The starting design was a 126-residue nanobody (VHH) modelled against a bacterial hypoxanthine phosphoribosyltransferase, an enzyme of purine salvage. All structures and binding effects described here were predicted by computation, and none was measured.

Target sequence: MSSMREDVKEVLFSEDQLREKIREIGEQISRDYKDKDLLLVGILKGSVPFMADLLKEITIPCIMDFMAVSSYGNSSKTSGVVRILKDLDFEIENKHVLIVEDIIDSGITLSYLTDYLRGRGAESIEIAALLNKPEGRKVEISAKYIGFGVPDEFLVGYGLDYAEKYRNLPYIGILKEEVYK

Starting design: DVQLVESGGGLVQAGGSLRLSCAASGFTISDYYMYWGRQAPGKGREWVSGIFPITGLKAYASSVKGRFTISRDNAKNTLYLQMNNLKPEDTALYYCVKGAPGVYAYSFDDDAYVYWGQGTQVTVSS

Backbone model:
Amino acid sequence: MSSMREDVKEVLFSEDQLREKIREIGEQISRDYKDKDLLLVGILKGSVPFMADLLKEITIPCIMDFMAVSSYGNSSKTSGVVRILKDLDFEIENKHVLIVEDIIDSGITLSYLTDYLRGRGAESIEIAALLNKPEGRKVEISAKYIGFGVPDEFLVGYGLDYAEKYRNLPYIGILKEEVYK
Amino acid sequence: DVQLVESGGGLVQAGGSLRLSCAASGFTISDYYMYWGRQAPGKGREWVSGIFPITGLKAYASSVKGRFTISRDNAKNTLYLQMNNLKPEDTALYYCVKGAPGVYAYSFDDDAYVYWGQGTQVTVSS
Repeated sequence: MSSMREDVKEVLFSEDQLREKIREIGEQISRDYKDKDLLLVGILKGSVPFMADLLKEITIPCIMDFMAVSSYGNSSKTSGVVRILKDLDFEIENKHVLIVEDIIDSGITLSYLTDYLRGRGAESIEIAALLNKPEGRKVEISAKYIGFGVPDEFLVGYGLDYAEKYRNLPYIGILKEEVYK
Repeated sequence: DVQLVESGGGLVQAGGSLRLSCAASGFTISDYYMYWGRQAPGKGREWVSGIFPITGLKAYASSVKGRFTISRDNAKNTLYLQMNNLKPEDTALYYCVKGAPGVYAYSFDDDAYVYWGQGTQVTVSS
């Protein structure tokens, strides 16, 4: 049995680097959303570590929830079909929604969710993304809060997975090609 | 009855431009994800560009990004594709697609819930 670390080519962001960046983002969010009804919406499953750590760095009243979407069609060669598997527990009319996501790659899922939540009456919709991978972008969409820019590589750890593996790594790293080919 | 009628195709030299139109009837285009697909001779169907119903956010395949622009006129219930700097590899039958209700789709893998027109031919000469 190989260890997960043996499958990682290079560590991009250590646990400490992630912690410090998330603290900075949480401080910014706390200032920007002062006196607003803030709802954090994490996108299952990859956003869980980021959401958990970010939530603790937000010093104003807020509520949190999660959504889960399917990757219908399962093909990276065409646009995927997005379907909601878990919706929000709360009415969002007049709430300020901050979508919390681990990585923006194509932007298709976030575009779908933004469109959906706007139709549900959100007062504002913004995105906090730990990672930004602009080379994969298919949609003109941007995050208000971005942790790190990343290269066009296969990333794992801190919620990011390959076949549901590696989510529990406390850092973010590049997966070796021989693991996913 | 849902109908999608594409027009604006034709023969054009490489580097040229065309504007495709898709007149929709039987539904309101601003209620649905709308997109353009194309099929080149001997190839499978390819997603080209889509527009989200409420936000109007636009998505593009990497092969056309920067050259093609999707848009819509909700008052005329019409979808458009402005195609600039055309290349011979853009030669294909182009058709507009009404996405499935309640499901946003970019793929042709689930034909049961999507509608498309007859298409309009675009031929780009070198």

Residues are numbered sequentially along each chain, without an antibody numbering scheme. The binder's CDR2 lay along a target helix, with F52, P53, I54, T55 and L57 covering its face from S111 to G119. Both I54 and T55 hydrogen bonded to target D115.

CDR3 residues V103 to Y106 met the target loop from S79 to V82 and also reached target I108, Y112 and D115. From the binder's framework, Y60 and K65 hydrogen bonded to the backbone of target K138 and R137, respectively. This design was the first template, meaning the best design so far, on which each variant was built and against which it was judged.

## Variant 1: I54K

I54 in CDR2 rested against target D115, R118 and G119, and its backbone hydrogen bonded to D115. Predicted affinity with I54K was compromised, and the template was retained. The variant could not be placed reliably on the target. A positive charge may have been unwelcome beside target R118.

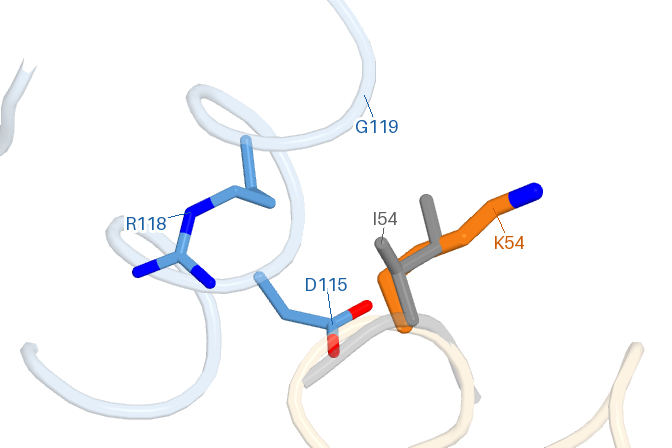
I54K beside target D115, R118 and G119, with the old side chain in gray, the new one in orange and target residues in blue. In every panel, a dashed line is a polar contact in that particular model; some don't hold up in repeat predictions, and the text doesn't count them.

## Variant 2: Y33H/A100P

Neither Y33 in CDR1 nor A100 in CDR3 had a consistent contact with the target. Here Y33H/A100P raised predicted binding greatly, and the variant became the template.

H33 only grazed target Y112, and P100 made no lasting contact. Elsewhere, binder Y106 gained packing against target V81 and V82, while binder Y113 replaced A105 against V81. The pair may have helped by reshaping CDR3, perhaps through the stiffness of proline, but neither mutation was tested alone.

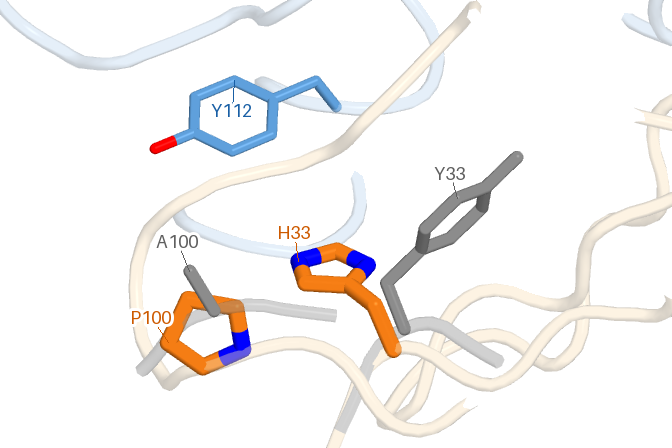
Y33H/A100P, shown with target Y112.

## Variant 3: Y106W

Y106 in CDR3 lay against target G80, V81, V82 and I108 and shared a backbone hydrogen bond with G80. Put simply, Y106W was predicted to make the binder hold the target far less tightly, and it was dropped. No dependable binding arrangement emerged. The larger indole may not have fitted between the target's loop and helix.

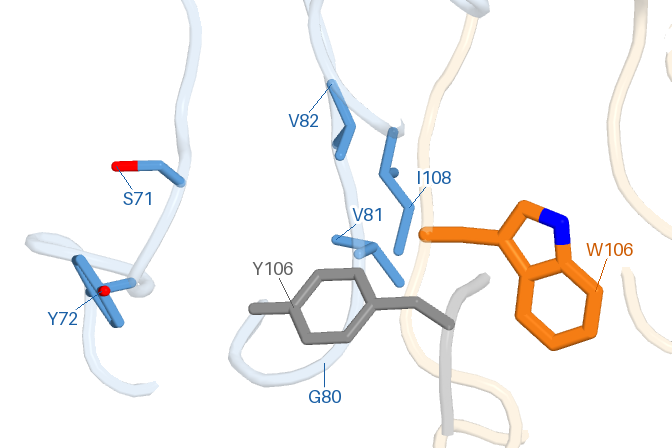
Y106W laid onto the template's pose, near target G80, V81, V82 and I108.

## Variant 4: T55H

T55 in CDR2 contacted target T114, D115 and R118, hydrogen bonding to D115 through both backbone and side chain. Owing to T55H, the modelled complex weakened sharply, so threonine stayed. The variant's position on the target was uncertain. A bulky imidazole probably could not reproduce the close bond between the threonine hydroxyl and the aspartate.

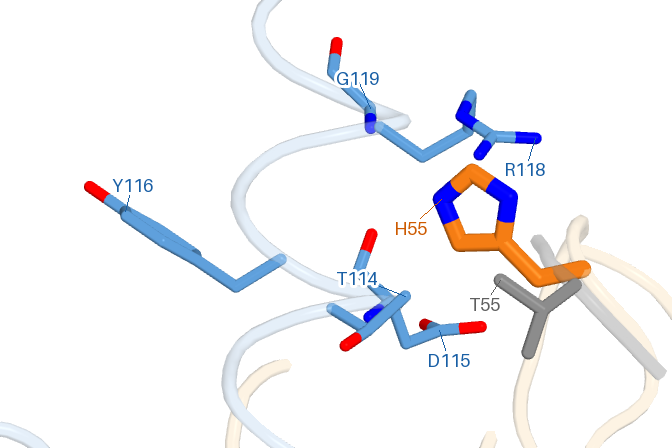
T55H laid onto the template's pose, near target T114, D115 and R118.

## Variant 5: P53K

P53 in CDR2 sat against target D115. The finding for P53K was that predicted binding improved, and the mutation joined Y33H/A100P in the template. K53 only brushed D115, so direct contacts did not explain the gain. Attraction to the nearby acid or a less constrained backbone may have contributed.

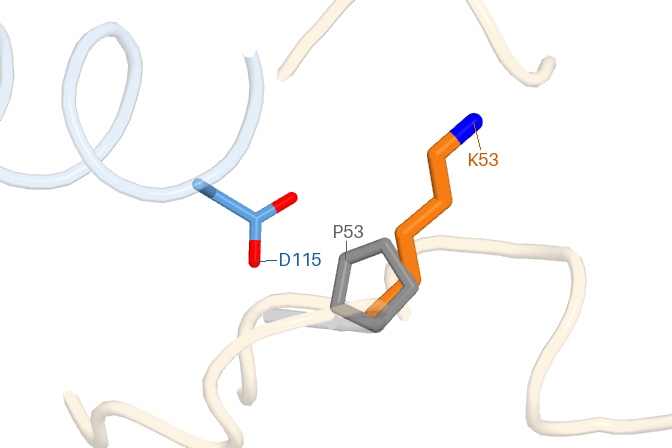
P53K, shown with target D115.

## Variant 6: F52M

The ring of F52 in CDR2 covered target S111, Y112 and D115. Computed affinity with F52M was severely compromised, and phenylalanine was kept. M52 reached the same residues, so the loss was not a matter of missing partners. A flat, rigid ring probably fitted this helix face better than a flexible chain.

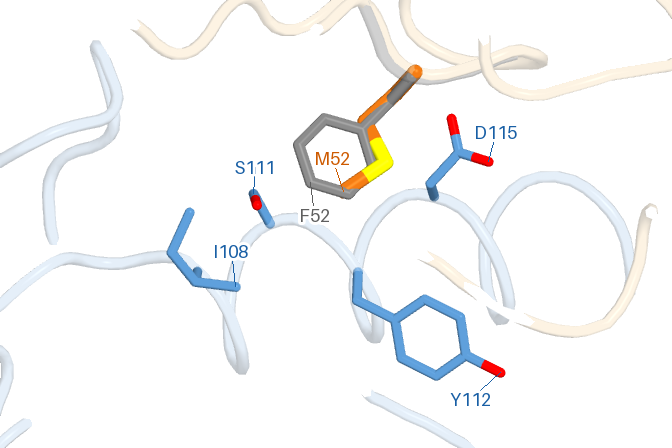
F52M among target I108, S111, Y112 and D115.

## Variant 7: G56R/Y106L

G56 in CDR2 made only glancing contact with target D115, whereas Y106 engaged target G80 to V82 and I108. Here G56R/Y106L lowered predicted binding greatly, and neither mutation was kept. The model gave no trustworthy placement. Arginine may have crowded CDR2, or leucine may have covered too little of the target loop, but the effects could not be separated.

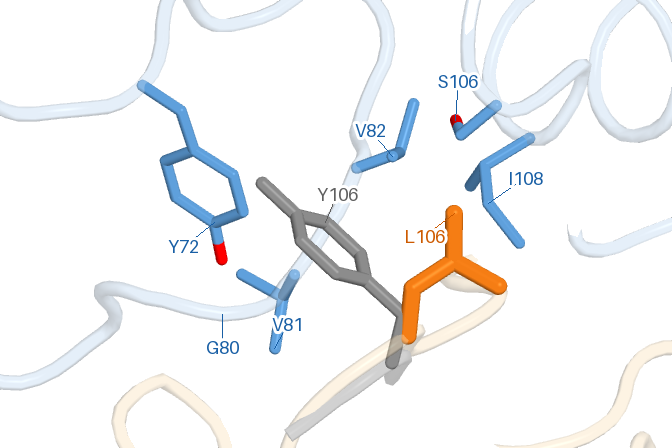
Y106L from this variant laid onto the template's pose, near target G80, V81, V82 and I108.

## Variant 8: I54K

I54K was tried again, now on the template carrying Y33H/P53K/A100P, where I54 still touched target D115, R118 and G119. In short, the binder was predicted to stick far less tightly, and the template stood.

K54 kept its backbone hydrogen bond and packing with D115 but lost R118 and G119. This was consistent with lysine turning away from the like-charged arginine and uncovering the patch that isoleucine had occupied.

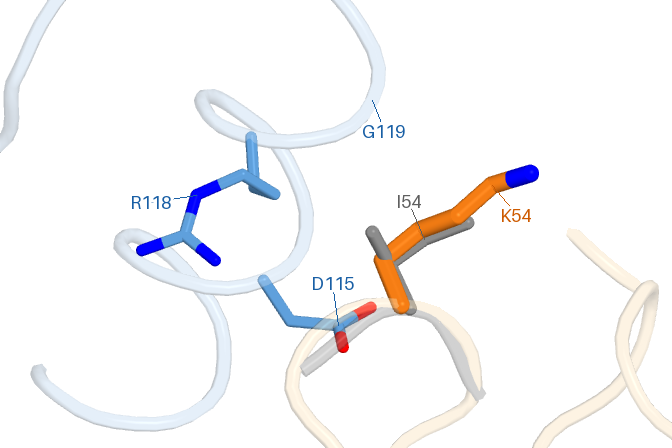
I54K on the later template, with target D115, R118 and G119.

## Variant 9: Y104F

In the template, Y104 in CDR3 leaned on target I108 and Y112 and shared a backbone hydrogen bond with target V82. With Y104F, the modelled complex strengthened, and the mutation was carried forward.

F104 preserved all of these contacts, which left the gain without a direct explanation. Removing the hydroxyl may have lowered the cost of burying the ring beside largely nonpolar side chains.

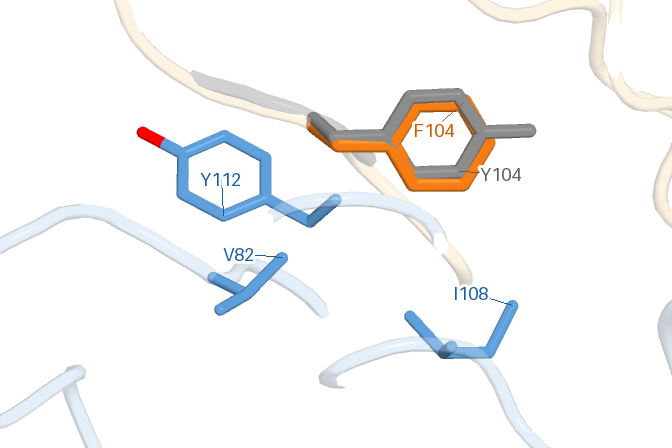
Y104F beside target V82, I108 and Y112.

## Variant 10: F52N/V103F

F52 lay on target S111, Y112 and D115, and V103 in CDR3 touched target V81 and R83. The result for F52N/V103F was that predicted binding deteriorated greatly, and the pair was discarded. The variant had no well-defined bound position. Loss of the ring at position 52 was a plausible cause, given F52M, although V103F could also have contributed.

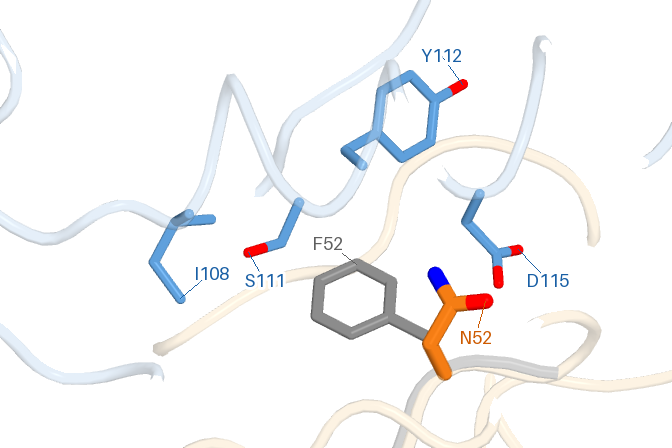
F52N from this variant laid onto the template's pose, near target I108, S111, Y112 and D115.

## Variant 11: I54Y/L57S

Within CDR2, I54 contacted target D115, R118 and G119, and L57 contacted target S111. Expected affinity with I54Y/L57S was heavily compromised, leaving the template unchanged.

Y54 retained the contacts of isoleucine, but S57 left S111 and merely skimmed target V139. Binder F104 also lost its packing against target I108. The small, polar serine may have loosened the fit along the helix, though the bulk of tyrosine could equally have mattered.

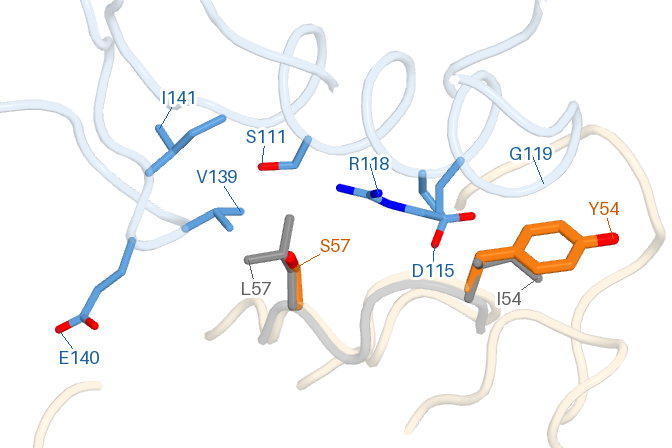
I54Y/L57S with target S111, D115, R118, G119 and V139.

## Variant 12: I54H

This mutation again replaced the isoleucine facing target D115, R118 and G119. Here I54H lowered computed binding substantially and was not adopted.

H54 kept the same partners, but the binder shifted. Binder L57 and A59 gained packing on target I141 and V139, respectively, and binder K58 formed a backbone hydrogen bond with target E140. Meanwhile, target Y112 lost its contacts with binder F52 and G102, and the bond between binder Y60 and target K138 disappeared. The compact, nonpolar isoleucine apparently helped to seat the whole binder.

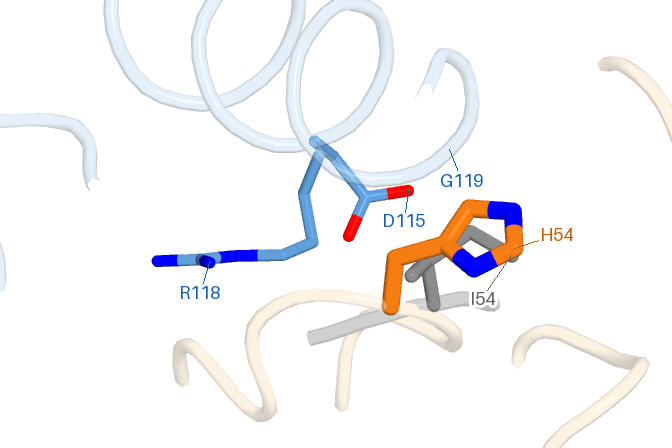
I54H beside target D115, R118 and G119.

## Variant 13: K58E

K58 in CDR2 only lightly touched target K138, V139 and E140. Put simply, K58E was expected to make the binder stick much less tightly, and lysine was retained. The binder took up a different pose, in which E58 had no persistent target contact. Repulsion from target E140 was one possible cause, although the slight original contacts could not establish this.

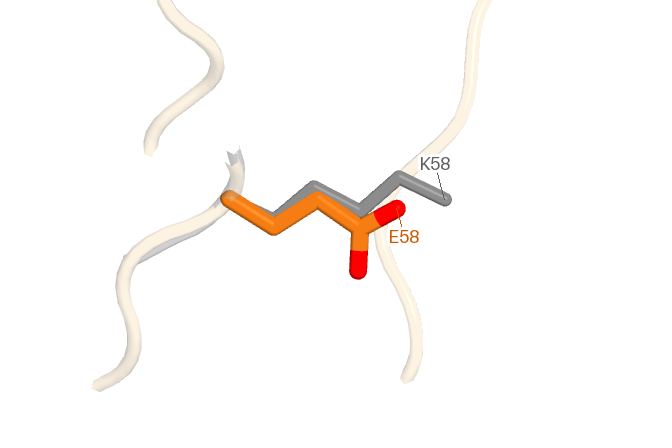
K58E with the old binder laid onto the new pose and no target residue close enough to be drawn.

## Variant 14: A112E

Binder A112 in CDR3 made no regular contact with the target. With A112E, the predicted strength of the complex stayed about as before, and the template was not replaced. E112 did not engage the target either, which probably explained why the added charge was tolerated.

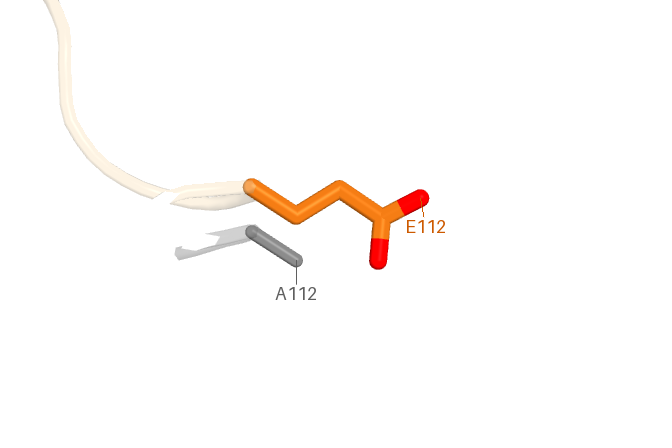
A112E, with no target residue close enough to be drawn.

## Variant 15: L57I/F104G

L57 rested on target S111, while F104 lay against target I108 and Y112 and bonded to the backbone of V82. The finding for L57I/F104G was that predicted binding deteriorated sharply, and both mutations were set aside.

No reliable model of the complex resulted. Glycine removed the ring and may have made CDR3 too flexible, but a contribution from the altered branching at position 57 could not be excluded.

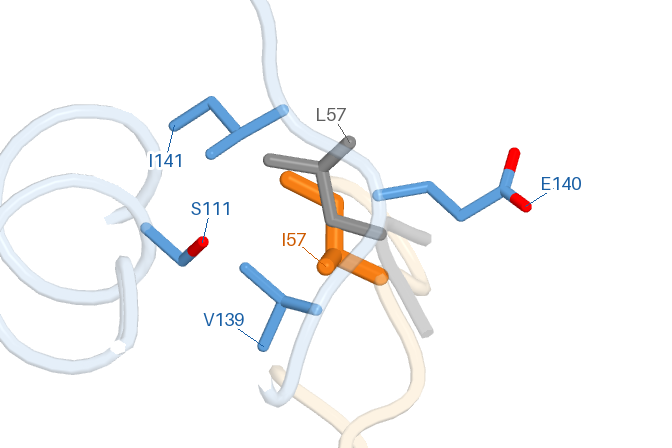
L57I from this variant, with target S111, V139, E140 and I141.

## Variant 16: V103W

V103 in CDR3 sat against target V81 and R83. Predicted affinity with V103W was essentially unaltered, and valine remained. W103 touched the same residues, suggesting that the site had room for a large ring but offered it little extra grip.

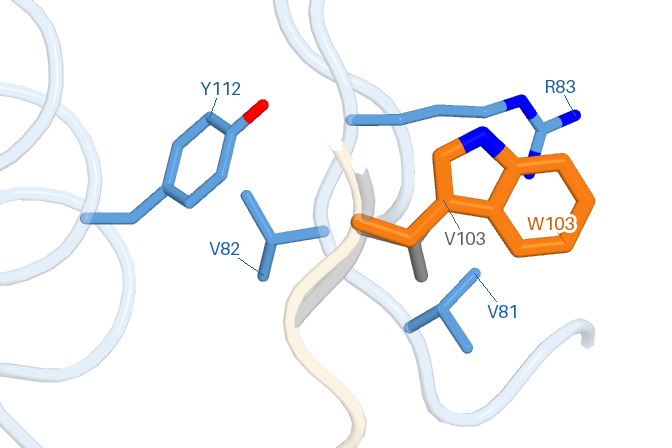
V103W beside target V81, V82, R83 and Y112.

## Final design and target preferences

The best design overall was variant 9, which carried Y33H/P53K/A100P/Y104F. It was predicted to bind far better than the starting design, and its interface was modelled with confidence.

Final design: DVQLVESGGGLVQAGGSLRLSCAASGFTISDYHMYWGRQAPGKGREWVSGIFKITGLKAYASSVKGRFTISRDNAKNTLYLQMNNLKPEDTALYYCVKGPPGVFAYSFDDDAYVYWGQGTQVTVSS

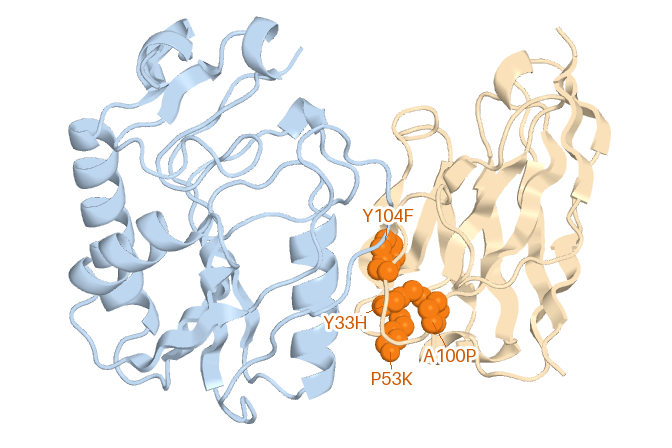
The whole final complex, with the target in pale blue, the binder in pale orange and side chains that differ from the start as orange spheres.

On the target helix around D115, the predictions favored a closely fitted CDR2. This meant an aromatic ring at F52, a branched nonpolar side chain at I54 and a small hydrogen bond donor at T55. Lysine was preferred to proline at binder position 53 and to glutamate at 58. Binder L57 covered target S111, but it was only ever mutated in pairs, so its own requirements remained uncertain.

Along the target loop from G80 to R83, the predictions favored backbone pairing supported by aromatic packing. Binder F104 paired with target V82, and binder Y106 and S107 with target G80. Phenylalanine was preferred to tyrosine at 104, and tyrosine to tryptophan at 106. Binder G102 added a hydrogen bond to target Y112, and framework Y60 and K65 held the target loop at K138 and R137. The binder pair H33 and P100 was favored despite little direct contact, while tryptophan at 103 and glutamate at 112 were tolerated without benefit.

The predictions argued against methionine at binder position 52, lysine or histidine at 54, histidine at 55, an acid at 58 and a larger ring at 106. Every variant that removed the ring at 52, 104 or 106 also fared much worse, although only at 52 was that change tested alone.